# Editing a minibinder against a bacterial short-chain dehydrogenase

The target was a short-chain dehydrogenase from Pseudomonadota, possibly one domain of the full protein. Its site comprised an exposed β-strand and the helices and loops on either side. Every structure and binding effect described here, however plausible, was computed rather than measured.

Target sequence: MVDRESIRNAVQMTEDSLGVVNTLINNAGIPDAQWAIKQSDELVDNVIDTNLVGPYLLSNEVARRLIDKKLPGRMVNISSMAAFNTTPQSAASLYSITKASVVRLTEALATEWARYNINVNCIAPGCFSSEMLDGMLERIGDISLGFPRKRICDPAQMDSTLLFLVSPSSECVTGTFIKIDDGQGSR

Starting 68-residue minibinder: MEKINVLFAEYSPEDASKEEREEALEFMIRLAKKSGRPMAQANLHLAEGEDPEEVLKESFEKVKEAKE

Predicted complex (target, then binder):
């Protein structure tokens, strides 16, 4: 369970090192990796706490500090294409629900905080390379054969979009999400 | 004039592998190198026995080392 004291401490320690936190990147996401009826209570609680509650509480703490100081800011949440697409072959229902909630959270907070000059946006990645995925591909084969481009994306392909969203030059961009899925998902 | 200071929030669970945590740190370091902006990582799910202040300071130092 993410608690508010731990969140306040994390923000305070960051500010002690860097100065006022005016840009937040919420890099949240753990998979449920289990069919819905077989999920343990602990898995359910952990996925929701990690993917939704944590980013919401941390965003509020950063925003509260900026509002108190009358300073602008920007936040980017990391959702997933799972927010928009599910398949019968994937045990990802709770993950998908939490990632859809992050998209909605982005829209709602951007609306609420526009008057404070705090932007909130979201990126929705498709399938990207990771240490865990690479190991699985060696064992079970190339899952990318079902993708239109037949490849797994390089994580570095997210960088330019994320940096665009947090740029001071993108001040008018708030409350939106950007799909970075290499054409993998439906529209 | 606004100075841009970035908090990169990581939410890996306590039982996340060392490799998964390193991937998150590499992501932040890549962004810091490309933007030239000060960044630090807060991990909101620390492993047992980890000191949050030490973890955050280590991430800040790793960003400095990567820029050399």

The binder's first strand paired with the target strand running from Thr23 to Asn27. Its first helix lay against target Glu131 and the surface around Asp159, while its second strand and second helix faced the target's N-terminal helix. Each variant was made from, and compared with, the best design so far, called the baseline.

## P13K and L31M

Predicted binding was reduced after P13K and L31M. Binder loop residue 13 still touched target Ile30, and Met31, in the first helix, kept leucine's contacts with target Asp159, Leu162 and Leu163. Some packing disappeared elsewhere, but the contacts did not clearly implicate either edit.

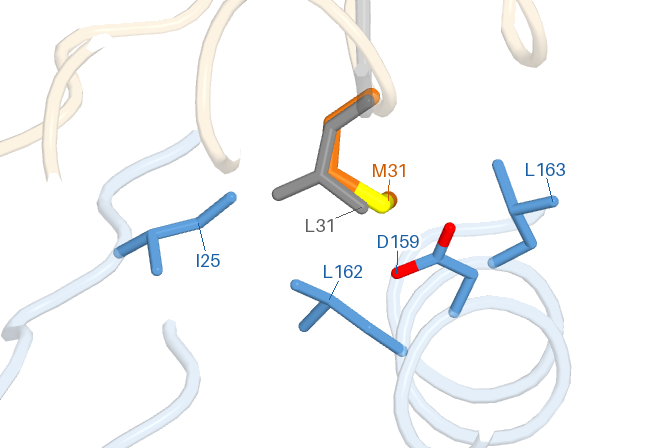
L31M beside target Asp159, Leu162 and Leu163, with the old side chain gray, the new one orange and target residues blue. The close-ups each come from a single predicted structure, whose polar contacts are dashed; a bond that most other predictions lack is treated as absent in the text.

## L31N and K34H

With L31N and K34H on the binder, computed affinity fell far below the baseline's, and no reliable pose emerged. In the first helix, Leu31 had covered two target leucines and Lys34 had formed a salt bridge with target Asp159. Polar asparagine and shorter, mostly neutral histidine were probably poor substitutes.

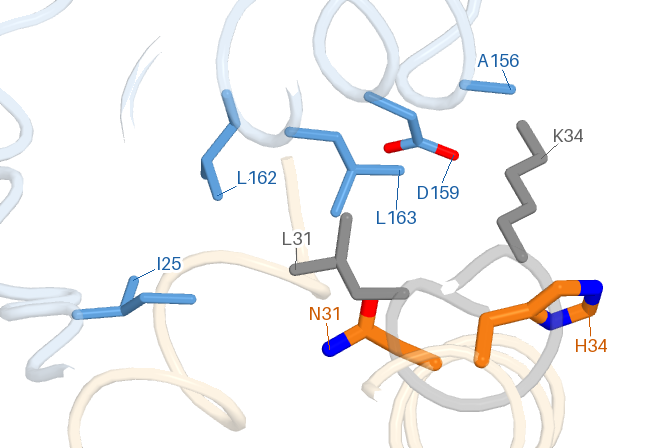
L31N and K34H overlaid on the baseline pose, near target Asp159, Leu162 and Leu163.

## L44F and L56I

The affinity of the L44F, L56I variant was estimated to be higher than the baseline's. On the binder's second strand, Leu44 had only grazed target Ala10 and Leu58, whereas Phe44 packed against both and reached Val2 and Ile7, apparently filling a hydrophobic hollow. In the second helix, Ile56 added target Ala10 to the existing Met13 and Thr14 contacts. Both edits were carried forward.

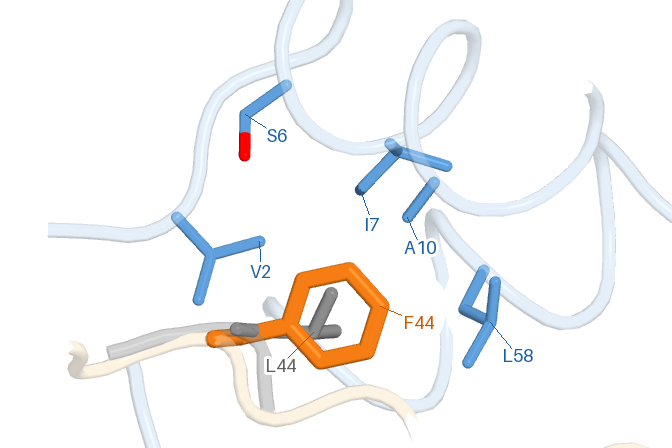
L44F among target Val2, Ile7, Ala10 and Leu58.

## K3L and R30Y

Relative to the baseline, K3L with R30Y was predicted to bind much worse, and the complex could not be modelled with confidence. Binder Lys3 had bonded to target Asn22 only through backbone, which leucine could also supply. The likelier cause was losing Arg30, in the first helix, which had a salt bridge to target Asp159 and a hydrogen bond to the Pro155 backbone.

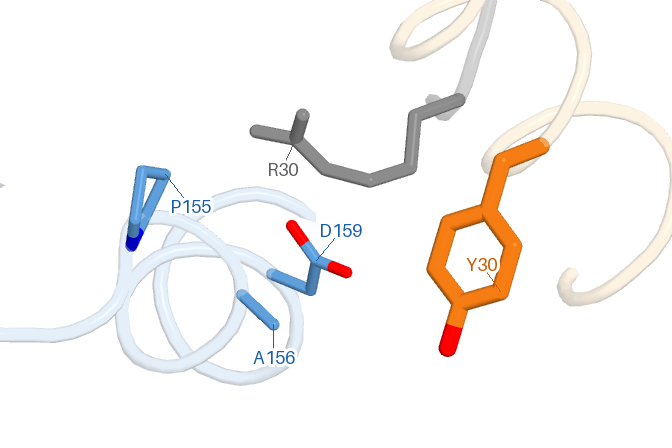
R30Y beside target Pro155, Ala156 and Asp159.

## A40N and F44Y

Modelled binding dropped sharply after A40N and F44Y, both on the second strand. Asn40 touched target Leu18 as alanine had. Tyr44 gained a hydrogen bond to target Ser6 but lost phenylalanine's contacts with Val2 and Leu58. Either edit may have put a polar group where a nonpolar one fitted better.

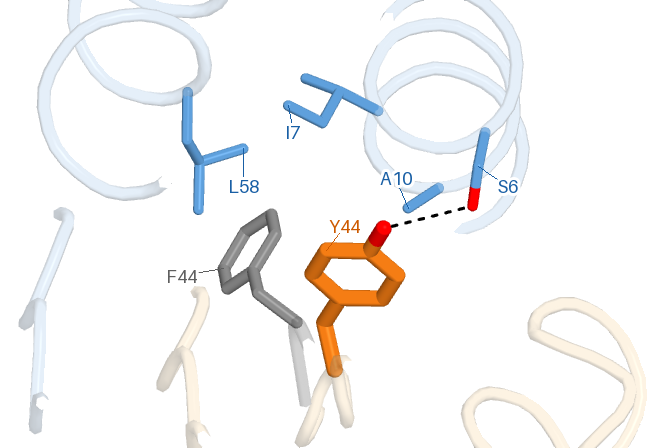
F44Y near target Ser6, Ile7, Ala10 and Leu58, with the old binder overlaid on the new pose.

## L31T and I56Q

The variant carrying L31T and I56Q showed a large decrease in predicted affinity. Of leucine's three target partners, the smaller Thr31 kept only Leu162. Gln56 traded packing on target Ala10 and Thr14 for hydrogen bonds to them. Those bonds seemingly did not repay the hydrophobic cover lost at the two positions.

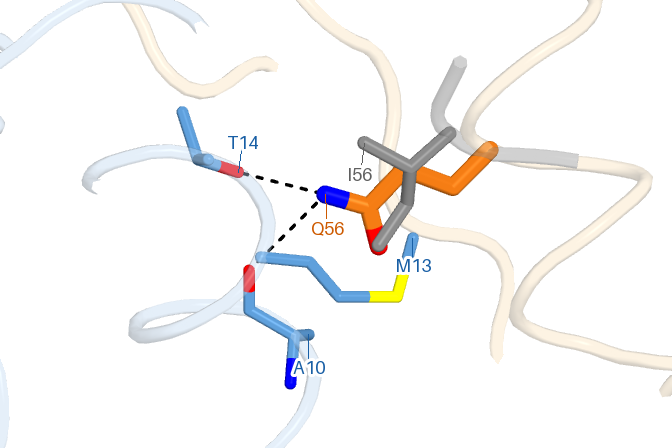
I56Q against target Ala10, Met13 and Thr14.

## F8Y and S35T

Affinity with F8Y and S35T was estimated to be far below the baseline's. On the pairing strand, Tyr8 still packed against target Ile25 and Asn27 and added a hydrogen bond to the latter. Thr35, in the first helix, made firmer contact with target Leu163 than serine had. However, binder Phe27 lost target Asn27 and Ile78, so the added groups may have disturbed nearby packing.

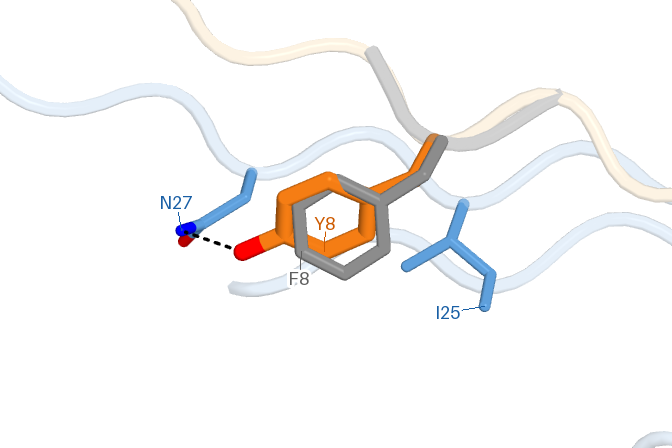
F8Y beside target Ile25 and Asn27.

## R37N and K57S

R37N with K57S was expected to bind worse than the baseline. Binder loop residue 37 went from brushing target Pro168 to packing against it, while residue 57, in the second helix, lost a marginal contact with target Ser17. These peripheral changes offered no clear explanation.

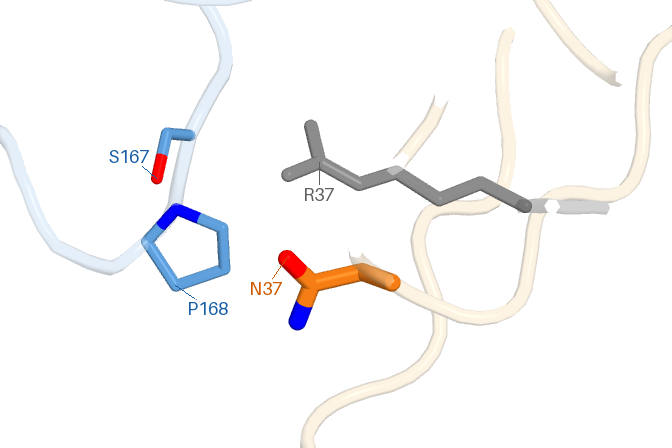
R37N near target Ser167 and Pro168, with the old binder overlaid on the new pose.

## N5Q and Y11K

Predicted binding was greatly reduced after N5Q and Y11K, with no dependable pose. At one end of the pairing strand, Asn5 had hydrogen-bonded to the backbone of target Leu18 and Val20. At the other, Tyr11 had bonded to target Asn26 and packed on Ala28, Gly54 and Pro55. Glutamine's extra length and the loss of the ring may each have loosened an end.

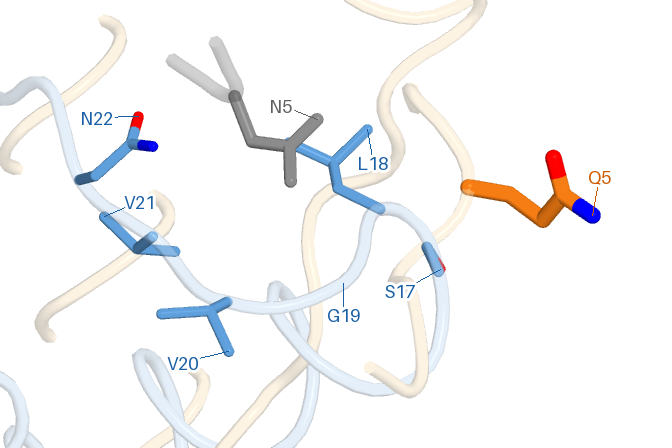
N5Q overlaid on the baseline pose, beside target Leu18, Val20 and Asn22.

## I4R and E23D

With I4R and E23D on the binder, computed affinity decreased steeply. Arg4, just before the pairing strand, kept isoleucine's contact with target Pro168 and added a hydrogen bond to the Val166 backbone. Asp23, in the first helix, preserved glutamate's contacts, including its like-charge approach to target Glu131. The salt bridge between binder Glu2 and target Arg74 disappeared, perhaps because of the new positive charge nearby, and binder Phe27 lost packing.

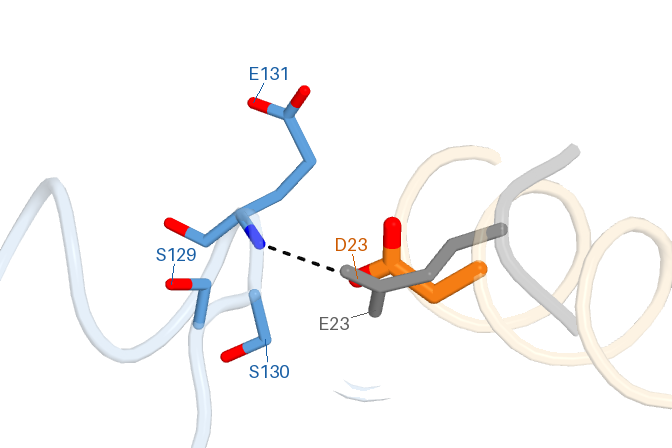
E23D beside target Ser130 and Glu131.

## E23N and I56L

The E23N, I56L variant's affinity was estimated to be close to the baseline's, and the edits were not kept. Asn23 removed the like-charge pairing with target Glu131, but also the hydrogen bond and packing there, which may have cancelled out. Leu56 gave up target Ala10 while retaining Met13 and Thr14, suggesting that either branched hydrophobic residue could serve.

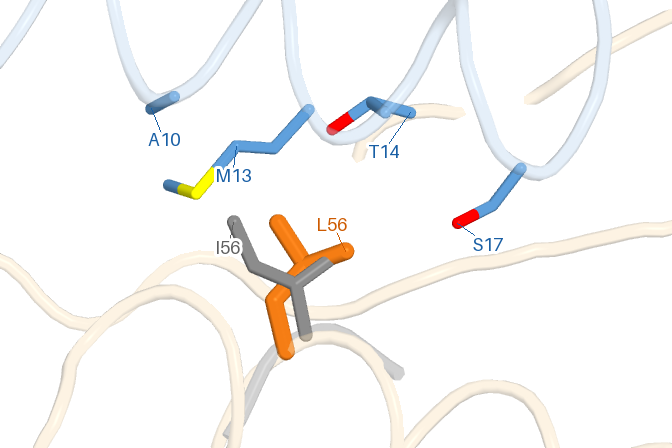
I56L against target Ala10, Met13 and Thr14.

## F60V and E68K

Relative to the baseline, F60V with E68K was predicted to bind better. In the second helix, the smaller Val60 kept phenylalanine's contact with target Leu18 and lost the one with Ser17. The binder's C-terminal residue 68 had no lasting target contact before or after. The contacts therefore left the gain unexplained. Both edits entered the baseline.

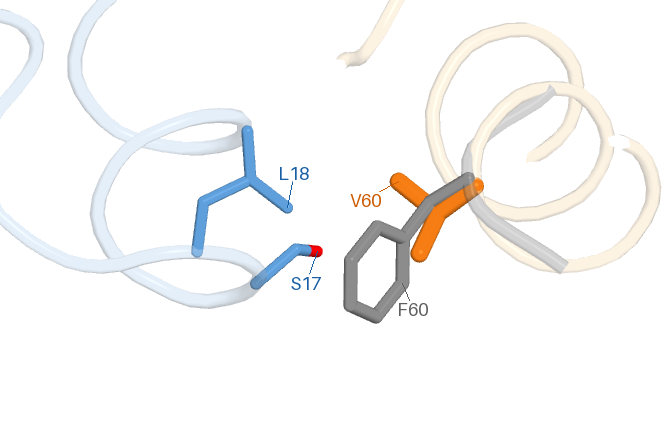
F60V beside target Ser17 and Leu18.

## L31E and R37F

Modelled binding was far weaker after L31E and R37F, and the binder could not be placed confidently. Arg37 had scarcely reached target Pro168, whereas Leu31 had packed closely on the target. A carboxylate at position 31 would face target Leu162, Leu163 and the like-charged Asp159, making L31E the more plausible cause.

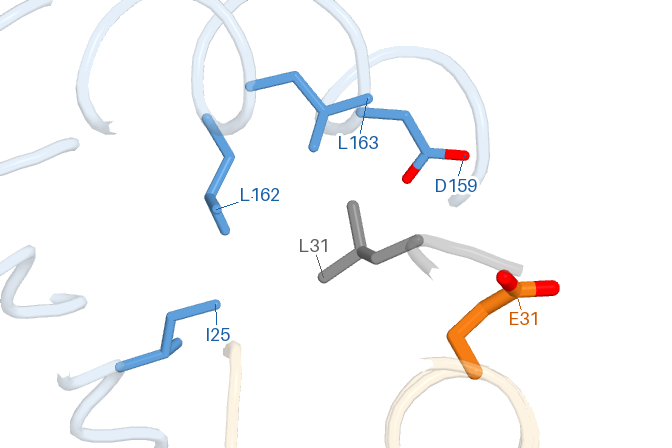
L31E overlaid on the baseline pose, near target Asp159, Leu162 and Leu163.

## E10G and F44L

The variant with E10G and F44L fell well short of the baseline, a large loss of predicted affinity. Gly10 lost glutamate's hydrogen bond to target Asn27, and neighbouring binder Tyr11 lost its bond to target Asn26, consistent with glycine loosening the pairing strand. Leu44 retained only target Ala10 from the hollow that phenylalanine had filled.

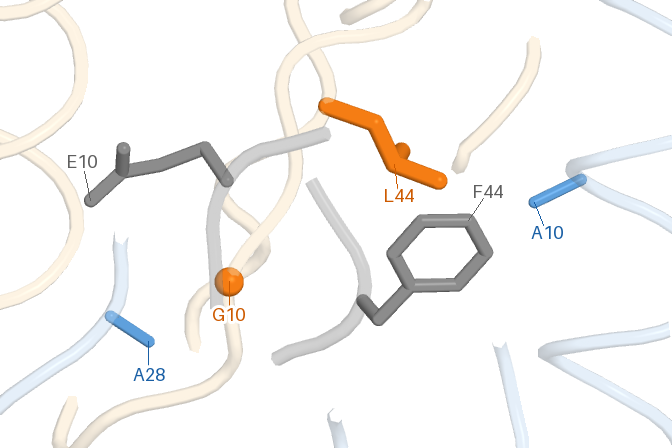
F44L and E10G with target Ala10 and Ala28, the old binder overlaid on the new pose.

## P13A and P52H

Affinity with P13A and P52H was estimated to exceed the baseline's. Binder residue 13 only skimmed target Ile30 in either form. In the second helix, Pro52 had grazed target Met13, whereas His52 hydrogen-bonded to target Ser6 and packed against Ser6 and Ala10. Its polar ring seemed suited to this edge of the hollow. Binder Tyr11 also gained backbone pairing with target Asn27, possibly helped by removing the nearby proline. Both edits were carried forward.

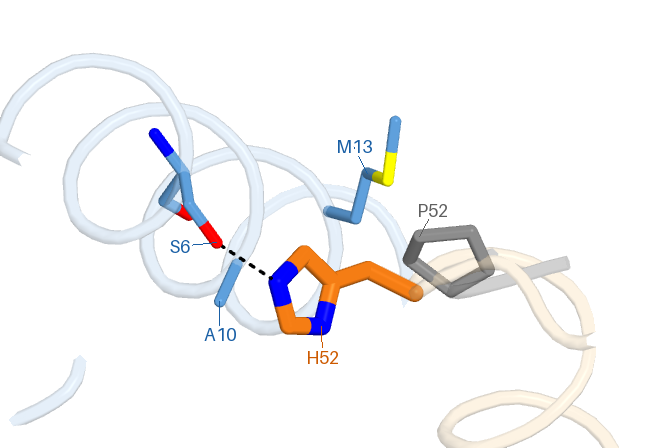
P52H near target Ser6, Ala10 and Met13.

## A9P and F44V

A9P with F44V was expected to bind much worse than the baseline, and yielded no trustworthy pose. Binder Ala9 had paired through its backbone with target Ile25 and Asn27, and proline lacks the amide hydrogen needed for full pairing. Valine was also probably too short to replace Phe44 against target Val2, Ile7 and Ala10.

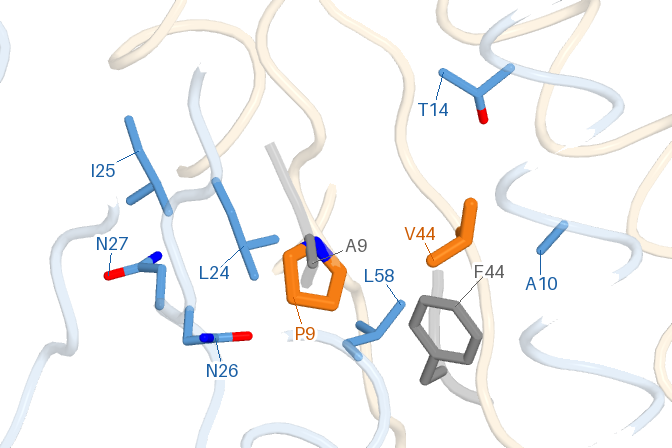
A9P and F44V near target Ala10, Ile25 and Asn27.

## N5L and L31N

Predicted binding fell heavily after N5L and L31N, and the binder shifted on the target. Leu5 kept the strand pairing and packed along target Leu18 to Val21, but could not make asparagine's side-chain hydrogen bonds. Asn31 held none of leucine's target contacts. Each position had apparently received the opposite of the polarity it needed.

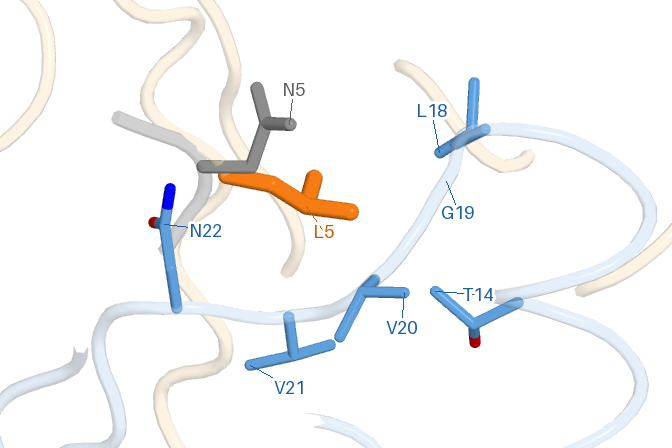
N5L beside target Leu18, Gly19, Val20 and Val21.

## F44L and H52P

With F44L and H52P restoring two starting residues, computed affinity decreased relative to the baseline. Leu44 kept target Ile7 but lost Val2 and Ala10. Pro52 rested on target Met13, giving up histidine's hydrogen bonds to Ser6. This supported the value of the two rings together, without separating their contributions.

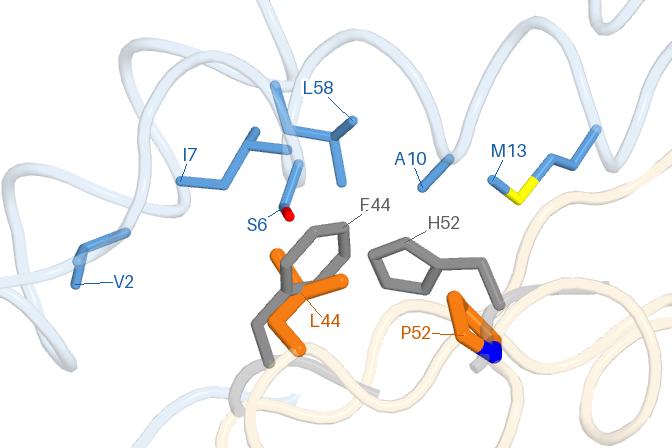
F44L and H52P near target Val2, Ser6, Ile7, Ala10 and Met13.

## The final design

The best design carried P13A, L44F, P52H, L56I, F60V and E68K. It was predicted to bind far better than the starting design, with a confidently modelled interface.

Final sequence: MEKINVLFAEYSAEDASKEEREEALEFMIRLAKKSGRPMAQANFHLAEGEDHEEVIKESVEKVKEAKK

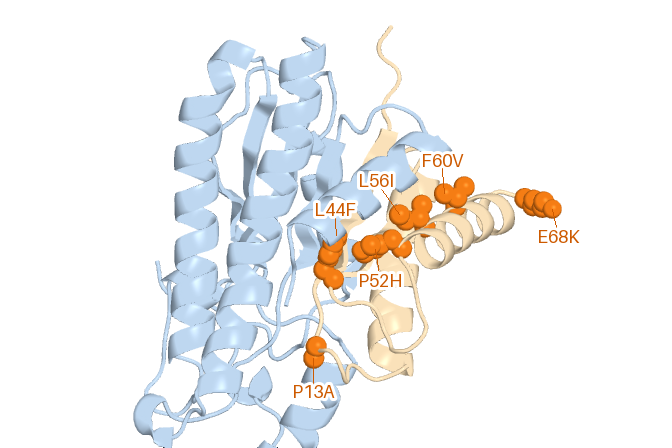
The final complex, with the target pale blue, the binder pale orange and side chains that differ from the start as orange spheres.

## What this target wants from a binder

Because edits came in pairs, preferences at single positions remained inferences. The predictions favored an intact strand pairing with target Thr23 to Asn27. Binder Asn5 and Tyr11 held its ends with side-chain hydrogen bonds, Leu7 and Phe8 supplied nonpolar packing, and Glu10 bonded to target Asn27. Variants with proline or glycine in this strand fared poorly.

In the binder's first helix, the predictions favored Leu31 against target Leu162 and Leu163, flanked by positively charged Arg30 and Lys34 at target Asp159. Every variant replacing one of these lost ground, and those with a polar or acidic residue at 31 lost heavily.

Against the target's N-terminal helix, they favored phenylalanine at binder position 44, isoleucine or leucine at 56, and histidine at 52 to reach target Ser6, with valine sufficient at 60. They disfavored smaller side chains at 44, and trading hydrophobic packing for an extra hydrogen bond, as happened with Tyr44 and Gln56.